# Mutating a minibinder against a bacterial Rid family detoxifying hydrolase

Target sequence: MKEIMHSTYAHTPVGPYSLAVKAGSLIFMSGQIAPAATGANLYEAQTRAILNTIQSILHSWQLTMDNILKATIFLTDMNQFSVVNDVYASFFPTTPPARSCVEVSSLPKDSKVEIEVIVTAE

Starting binder: GFTVYVFIKRDGRWYFVMIQSESDDPDDLDSYKFIVSVDNEFIGEYTKDELEEEFGEDIMEEAIDEALAYLRR

In silico complex, binder last:
């Protein structure tokens, strides 16, 4: 059975998608972007904003970053991987999730980074 | 409405402040909701006055000043 998840910390979807969908104990979150994040390196700034946003959303469901089972990172320049990875590592000091990282031609709203996660509610 | 992300480094700590508002008027500071994390740990959600009380006037003013600089460009 599919349950649609909501959070006041997420942008309201403006299209044919949900913030996240729960089936059994698994929660599938839509990819998160933070095009409004600013800084000297946009890959660093957007990664940090995205992961803090994900953390806030999980908190609204009484979950933590330790509930993340799989993270998929999309970035527009693989030369920026070490910058993205340093920020990412700081959110998972103990038991990191499974991970994929891929370079893509573009992301919505000219984003440099997008991260999607699969989460356990248990 | 809008969302703005502010990063503040103060006294060896990183403050991440996500500012959300349902208002289209960036000067409507009473509409601001401040979602705060410190050193990658979620702390909580605050109004402007609560943010000042919890973290001090300098953090509150810097967060608002950076948000307004972004929104008014």
């Amino acid at each position: 059975m599919k349950e649609i998840m909501h959070s006041t910390y997420a942008h309201t979807p403006v299209g044919p998608y949900s913030l996240a969908v729960k089936a059994g104990s698994l929660i599938f979150m839509s990819g998160q972007i933070a095009p409004a994040a600013t800084g000297a390196n946009l890959y660093e700034a957007q990664t940090r904003a995205i992961l803090n946003t994900i953390q806030s959303i999980l908190h609204s469901w009484q979950l933590t970053m330790d509930n993340i089972l799989k993270a998929t990172i999309f970035l527009t320049d693989m030369n920026q991987f070490s910058v993205v990875n340093d920020v990412y590592a700081s959110f998972f000091p103990t038991t990191p999730p499974a991970r994929s990282c891929v370079e893509v031609s573009s992301l919505p709203k000219d984003s440099k980074v997008e991260i999607e996660v699969i989460v356990t509610a248990e | 409405g809008f969302t703005v992300y502010v990063f503040i480094k103060r006294d060896g700590r990183w403050y991440f402040v996500m500012i959300q508002s349902e208002s289209d008027d960036p000067d409507d500071l009473d509409s601001y909701k401040f979602i705060v994390s410190v050193d990658n740990e979620f702390i909580g959600e605050y109004t402007k006055d609560e943010l000042e009380e919890e973290f001090g006037e300098d953090i509150m003013e810097e967060a608002i000043d950076e948000a307004l600089a972004y929104l008014r460009r």

All structures and binding outcomes here were predicted computationally, and none was measured.

## Round 1

Predicted binding after mutating binder glutamate 45 to arginine: reduced, tentatively. From strand 4, Glu45 had hydrogen-bonded to target Tyr9, whereas arginine only lay against it. A carboxylate may suit this tyrosine better because it can accept a hydrogen bond. The starting design remained the reference.

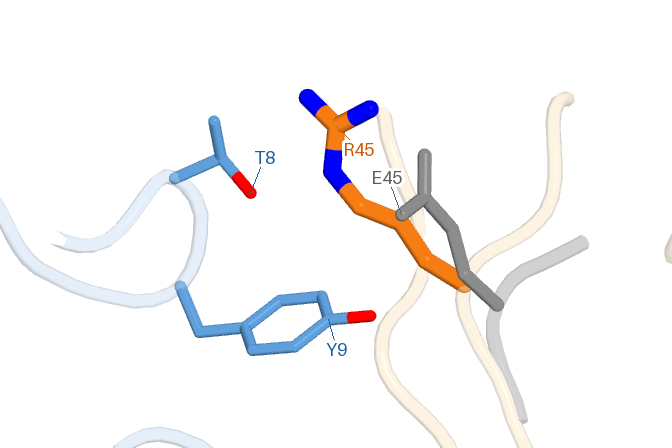
Binder glutamate 45 (gray) to arginine (orange), with target Thr8 and Tyr9 (blue). Here and below, any dashes link polar atoms that lie close in one sampled model; the text goes by what most predictions agree on, which may be fewer bonds.

## Round 2

Glutamine 20 to aspartate, in binder strand 2: probable impairment of predicted binding. Gln20 had hydrogen-bonded to the backbone of target Tyr9. Aspartate, shorter and lacking an amide donor, made no lasting contact, and binder Glu45 also lost its bond to Tyr9. The mutation was dropped.

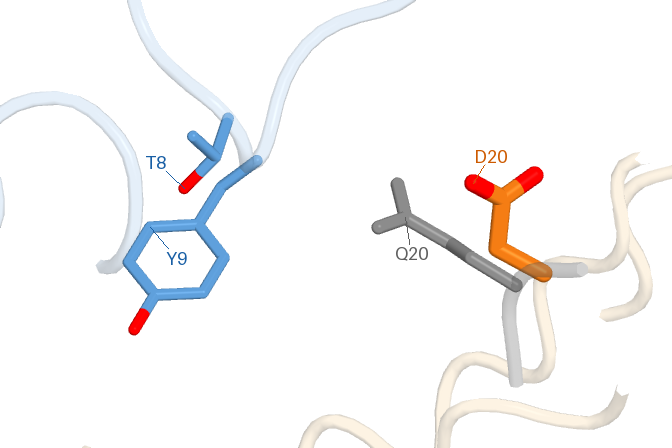
Glutamine 20 to aspartate, with target Thr8 and Tyr9.

## Round 3

With phenylalanine 7 mutated to tyrosine, the modelled binder performed like the reference. Phe7, in strand 1, had rested on target Ala45, Arg48 and Ala49. Tyrosine touched only Arg48 but added a hydrogen bond to it, apparently an even trade. Phenylalanine stayed.

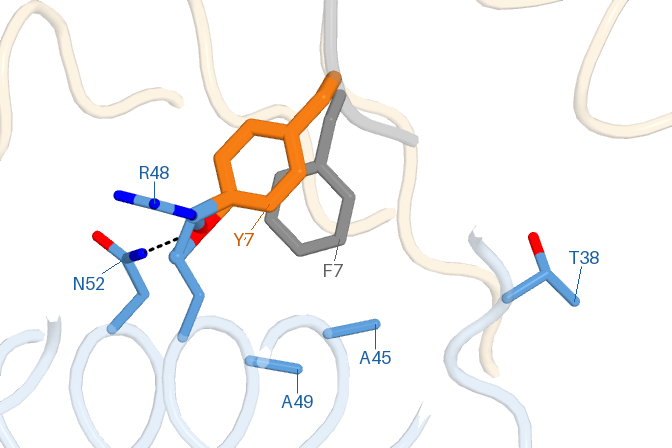
Phenylalanine 7 to tyrosine, with target Thr38, Ala45, Arg48, Ala49 and Asn52.

## Round 4

In the model, phenylalanine 16 to glutamate appeared to leave the binder far worse at binding. This strand 2 ring had covered Ala49 and Asn52 on a target helix. With glutamate, the complex could not be placed reliably, perhaps because a charge was costly to bury against alanine. Phe16 was retained.

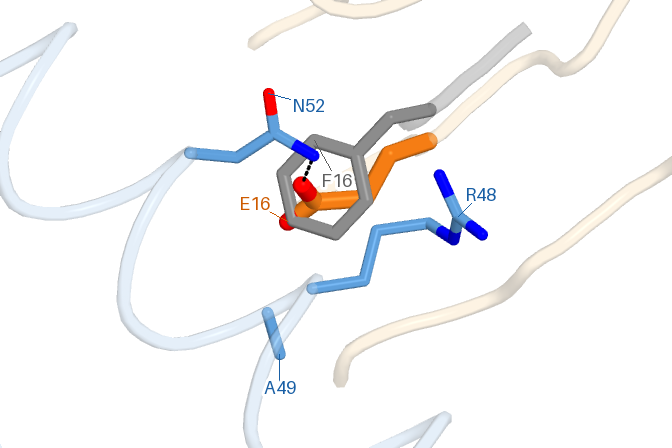
Phenylalanine 16 to glutamate, with target Arg48, Ala49 and Asn52.

## Round 5

Predicted binding after asparagine 40 to isoleucine: sharply reduced. From a binder loop, Asn40 had hydrogen-bonded to both the side chain and backbone of target Ser90, touched Phe91, and bonded to Gln55 through its own backbone. Isoleucine gave no dependable binding arrangement, plausibly because its side chain cannot form hydrogen bonds. It was discarded.

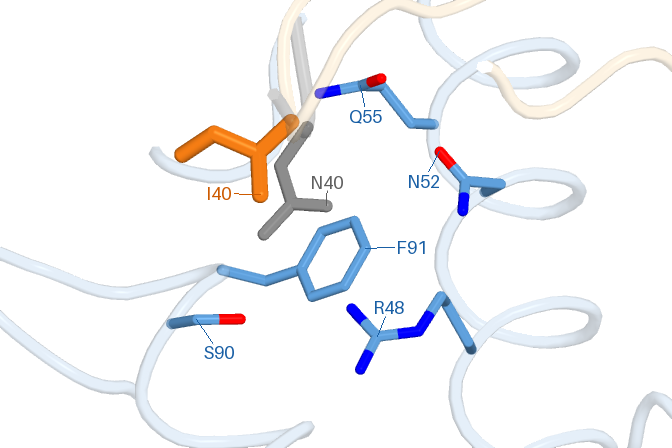
Asparagine 40 to isoleucine, with target Arg48, Asn52, Gln55, Ser90 and Phe91.

## Round 6

Lysine 33 to glutamine, in binder strand 3: a likely setback for computed binding. Lysine had only grazed target Thr8, and glutamine held no consistent contact. So faint a contact explained little, though lost reach or positive charge may have mattered. Lysine stayed.

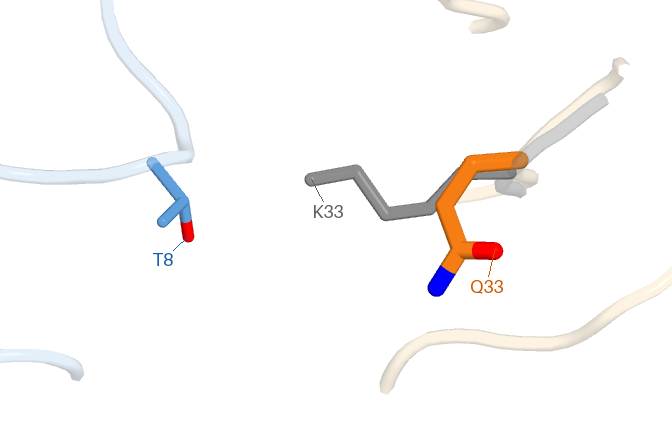
Lysine 33 to glutamine, with target Thr8.

## Round 7

With glutamine 20 mutated to leucine, the modelled binder outperformed the reference. Leucine exchanged the hydrogen bond to the target's Tyr9 backbone for packing against Tyr9 and His11, two rings that plausibly welcome a nonpolar neighbor. Binder Glu22 and the backbone of binder Phe2 gained hydrogen bonds to His11, while binder Ser37 lost one to target Asn52. This became the reference.

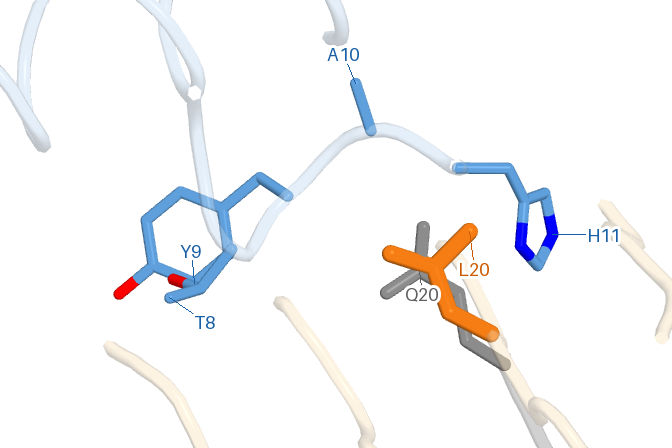
Glutamine 20 to leucine, with target Thr8, Tyr9, Ala10 and His11.

## Round 8

In the model, phenylalanine 2 to isoleucine appeared to make the binder better at binding. Both residues hydrogen-bonded to target His11 through their backbone, so the contacts did not explain the gain. Isoleucine favors strands and may have steadied the start of strand 1. Ile2 joined Leu20 in the reference.

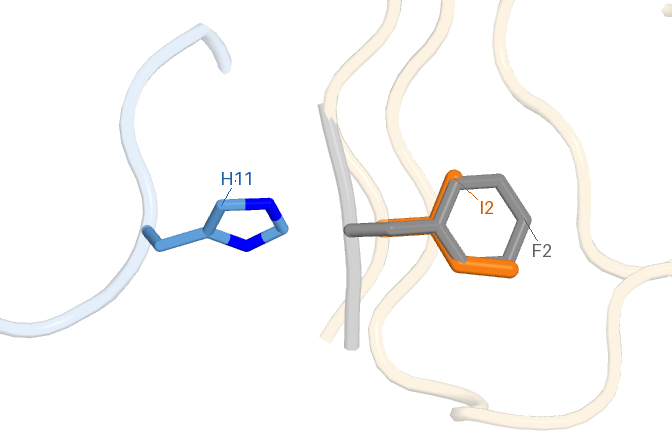
Phenylalanine 2 to isoleucine, with target His11.

## Round 9

Predicted binding after lysine 33 to arginine: unchanged, tentatively. By now, binder Lys33 hydrogen-bonded to the backbone of target Thr8 and leaned on Tyr9. Arginine bonded to both the backbone and side chain of Thr8, but its Tyr9 contact disappeared, as did the bond from binder Glu45 to Tyr9. These changes seemed to cancel, and lysine was kept.

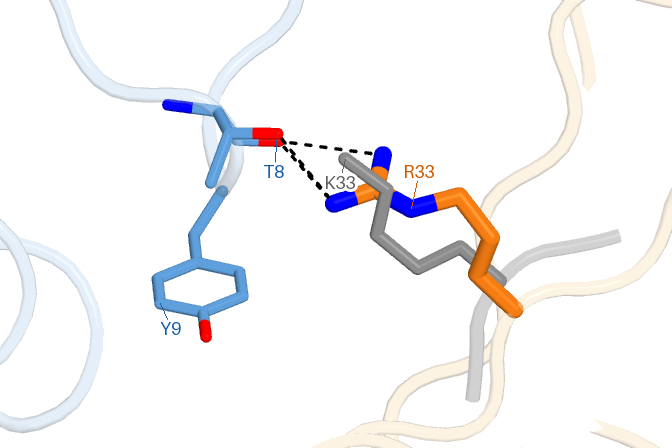
Lysine 33 to arginine, with target Thr8 and Tyr9.

## Round 10

Tyrosine 5 to serine, in binder strand 1: a large probable impairment of predicted binding. The ring had spanned target Ala34, Ala36, Ala37 and Ala49, whereas serine merely brushed the last three. Binder Tyr70 also lost contact with target Thr38. Alanines offer little bulk, so the binder probably had to supply it. Tyr5 remained.

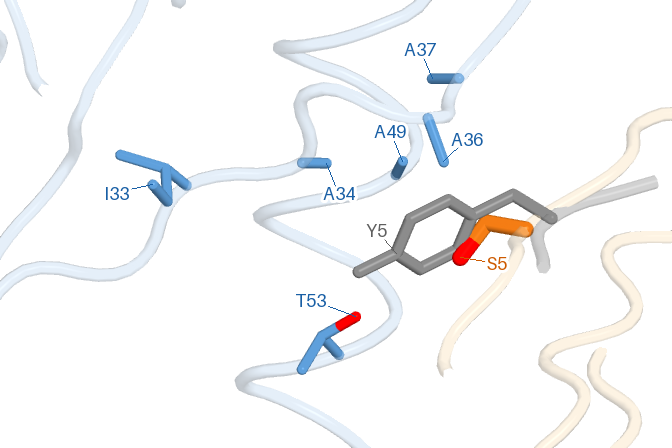
Tyrosine 5 to serine, with target Ile33, Ala34, Ala36, Ala37, Ala49 and Thr53.

## Round 11

With glutamate 45 mutated to aspartate, the modelled binder did better than the reference. Both acids touched target Tyr9 and hydrogen-bonded to it, leaving no visible cause for the gain. The shorter side chain may have given up less flexibility to make the same bond. Asp45 was carried forward with Ile2 and Leu20.

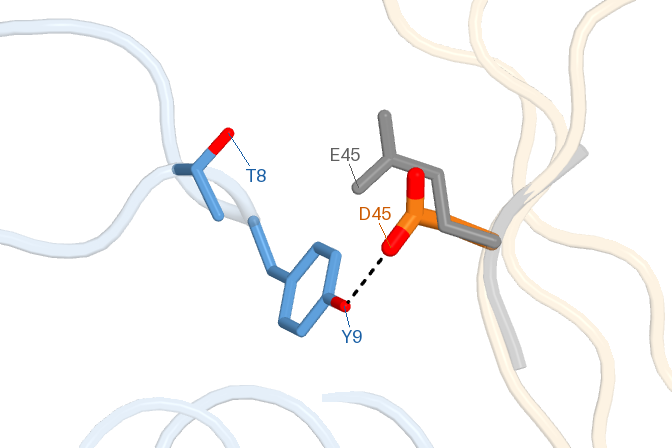
Glutamate 45 to aspartate, with target Thr8 and Tyr9.

## Round 12

In the model, phenylalanine 42 to leucine appeared to leave binding much weaker. From binder strand 4, the ring had bridged target Tyr9, in a loop, and Gln55, Ser56 and His59, on a helix. Leucine kept only the His59 packing and was probably too small to span the gap. Its backbone bonded to Gln55, but that bond had also appeared in several unsuccessful variants. Phe42 stayed.

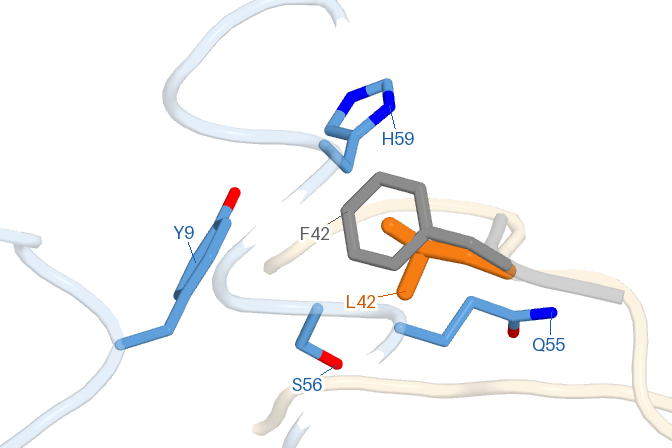
Phenylalanine 42 to leucine, with target Tyr9, Gln55, Ser56 and His59.

## Round 13

Predicted binding after phenylalanine 16 to leucine: reduced, tentatively. Leucine still touched target Asn52, but both it and binder Phe7 lost Ala49. Binder Ser37 regained its hydrogen bond to Asn52 without making up the loss, suggesting that covering Ala49 mattered more. The reference stood.

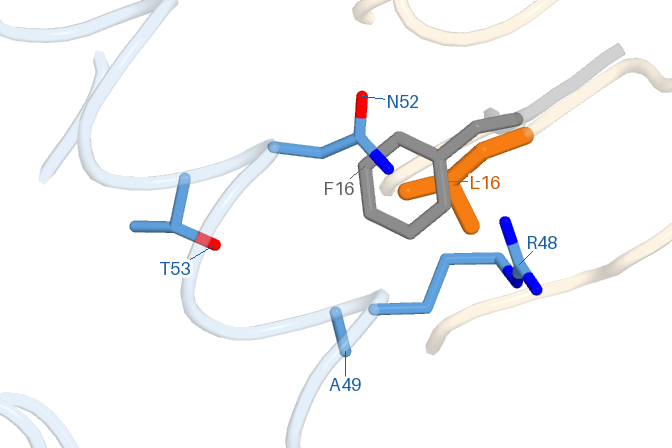
Phenylalanine 16 to leucine, with target Arg48, Ala49, Asn52 and Thr53.

## Round 14

Lysine 33 to aspartate: probable impairment of computed binding. In this reference, binder Lys33 hydrogen-bonded to the backbone and side chain of target Thr8 and touched Tyr9. Aspartate lost all of this, and a new contact between binder Trp14 and target Arg48 did not compensate. Together with glutamine and arginine, this suggested a need for a long, positive side chain. Lysine was retained.

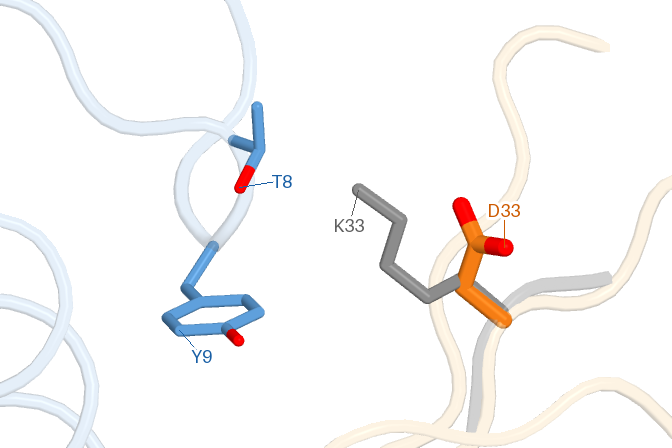
Lysine 33 to aspartate, with target Thr8 and Tyr9.

## Round 15

With phenylalanine 16 mutated to asparagine, the modelled binder underperformed the reference. Asparagine touched target Asn52 and added a hydrogen bond to it but, like leucine, lost Ala49. A polar bond apparently could not replace the ring's broad surface, and Phe16 stayed.

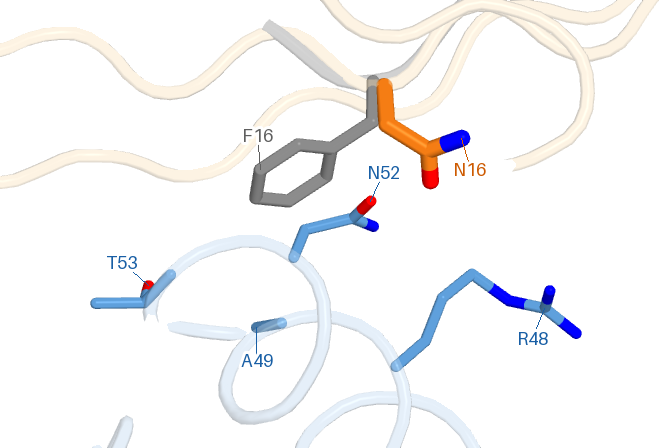
Phenylalanine 16 to asparagine, with target Arg48, Ala49, Asn52 and Thr53.

## Round 16

In the model, leucine 20 to aspartate appeared to leave the binder far worse at binding. Aspartate replaced the packing against target Tyr9 and His11 with a hydrogen bond to His11. Binder Ile2 and Glu22 lost their bonds to His11, and binder Met18 lost target Thr53. Leucine had seemingly supported this whole cluster, and it was kept.

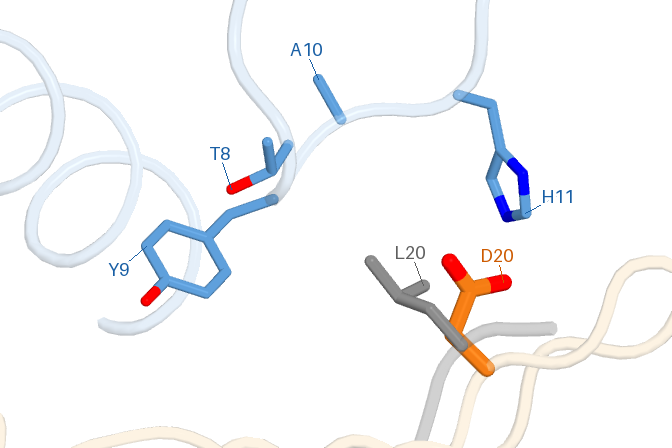
Leucine 20 to aspartate, with target Thr8, Tyr9, Ala10 and His11.

## The final design

The best design combined glutamine 20 to leucine, phenylalanine 2 to isoleucine and glutamate 45 to aspartate. It was predicted to bind far better than the starting design, with a confidently modelled interface.

Final binder: GITVYVFIKRDGRWYFVMILSESDDPDDLDSYKFIVSVDNEFIGDYTKDELEEEFGEDIMEEAIDEALAYLRR

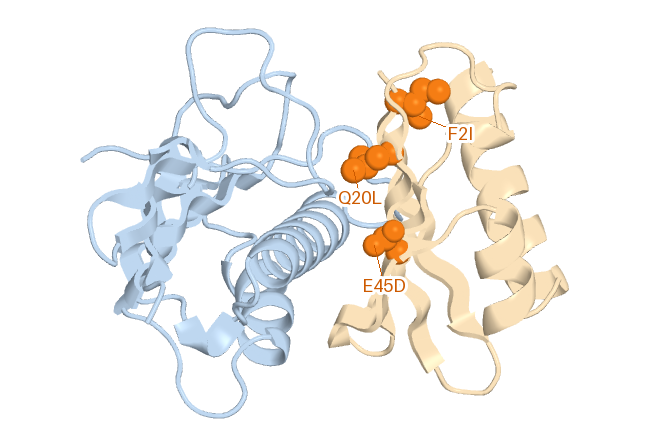
The final complex, with the target pale blue, the binder pale orange and the mutated side chains as orange spheres.

## What the predictions favored

The predictions favored large aromatic side chains at three binder positions: Tyr5 over the target's alanine patch, Phe16 over Ala49 and Asn52, and Phe42 between Tyr9 and the helix bearing His59. Position 7 accepted either phenylalanine or tyrosine.

Around the target loop from Thr8 to His11, they favored nonpolar leucine at binder position 20, lysine or arginine at 33, and an acid at 45, preferably aspartate. Isoleucine beat phenylalanine at 2, although its contact was through the backbone. Beside target Gln55 and Ser90, they favored hydrogen-bonding asparagine at binder position 40.

They disfavored shrinking the rings at binder positions 5, 16 and 42, placing an acid at 16, 20 or 33, removing the positive charge at 33, and using isoleucine at 40 or arginine at 45. A new hydrogen bond at the cost of nonpolar packing at best broke even.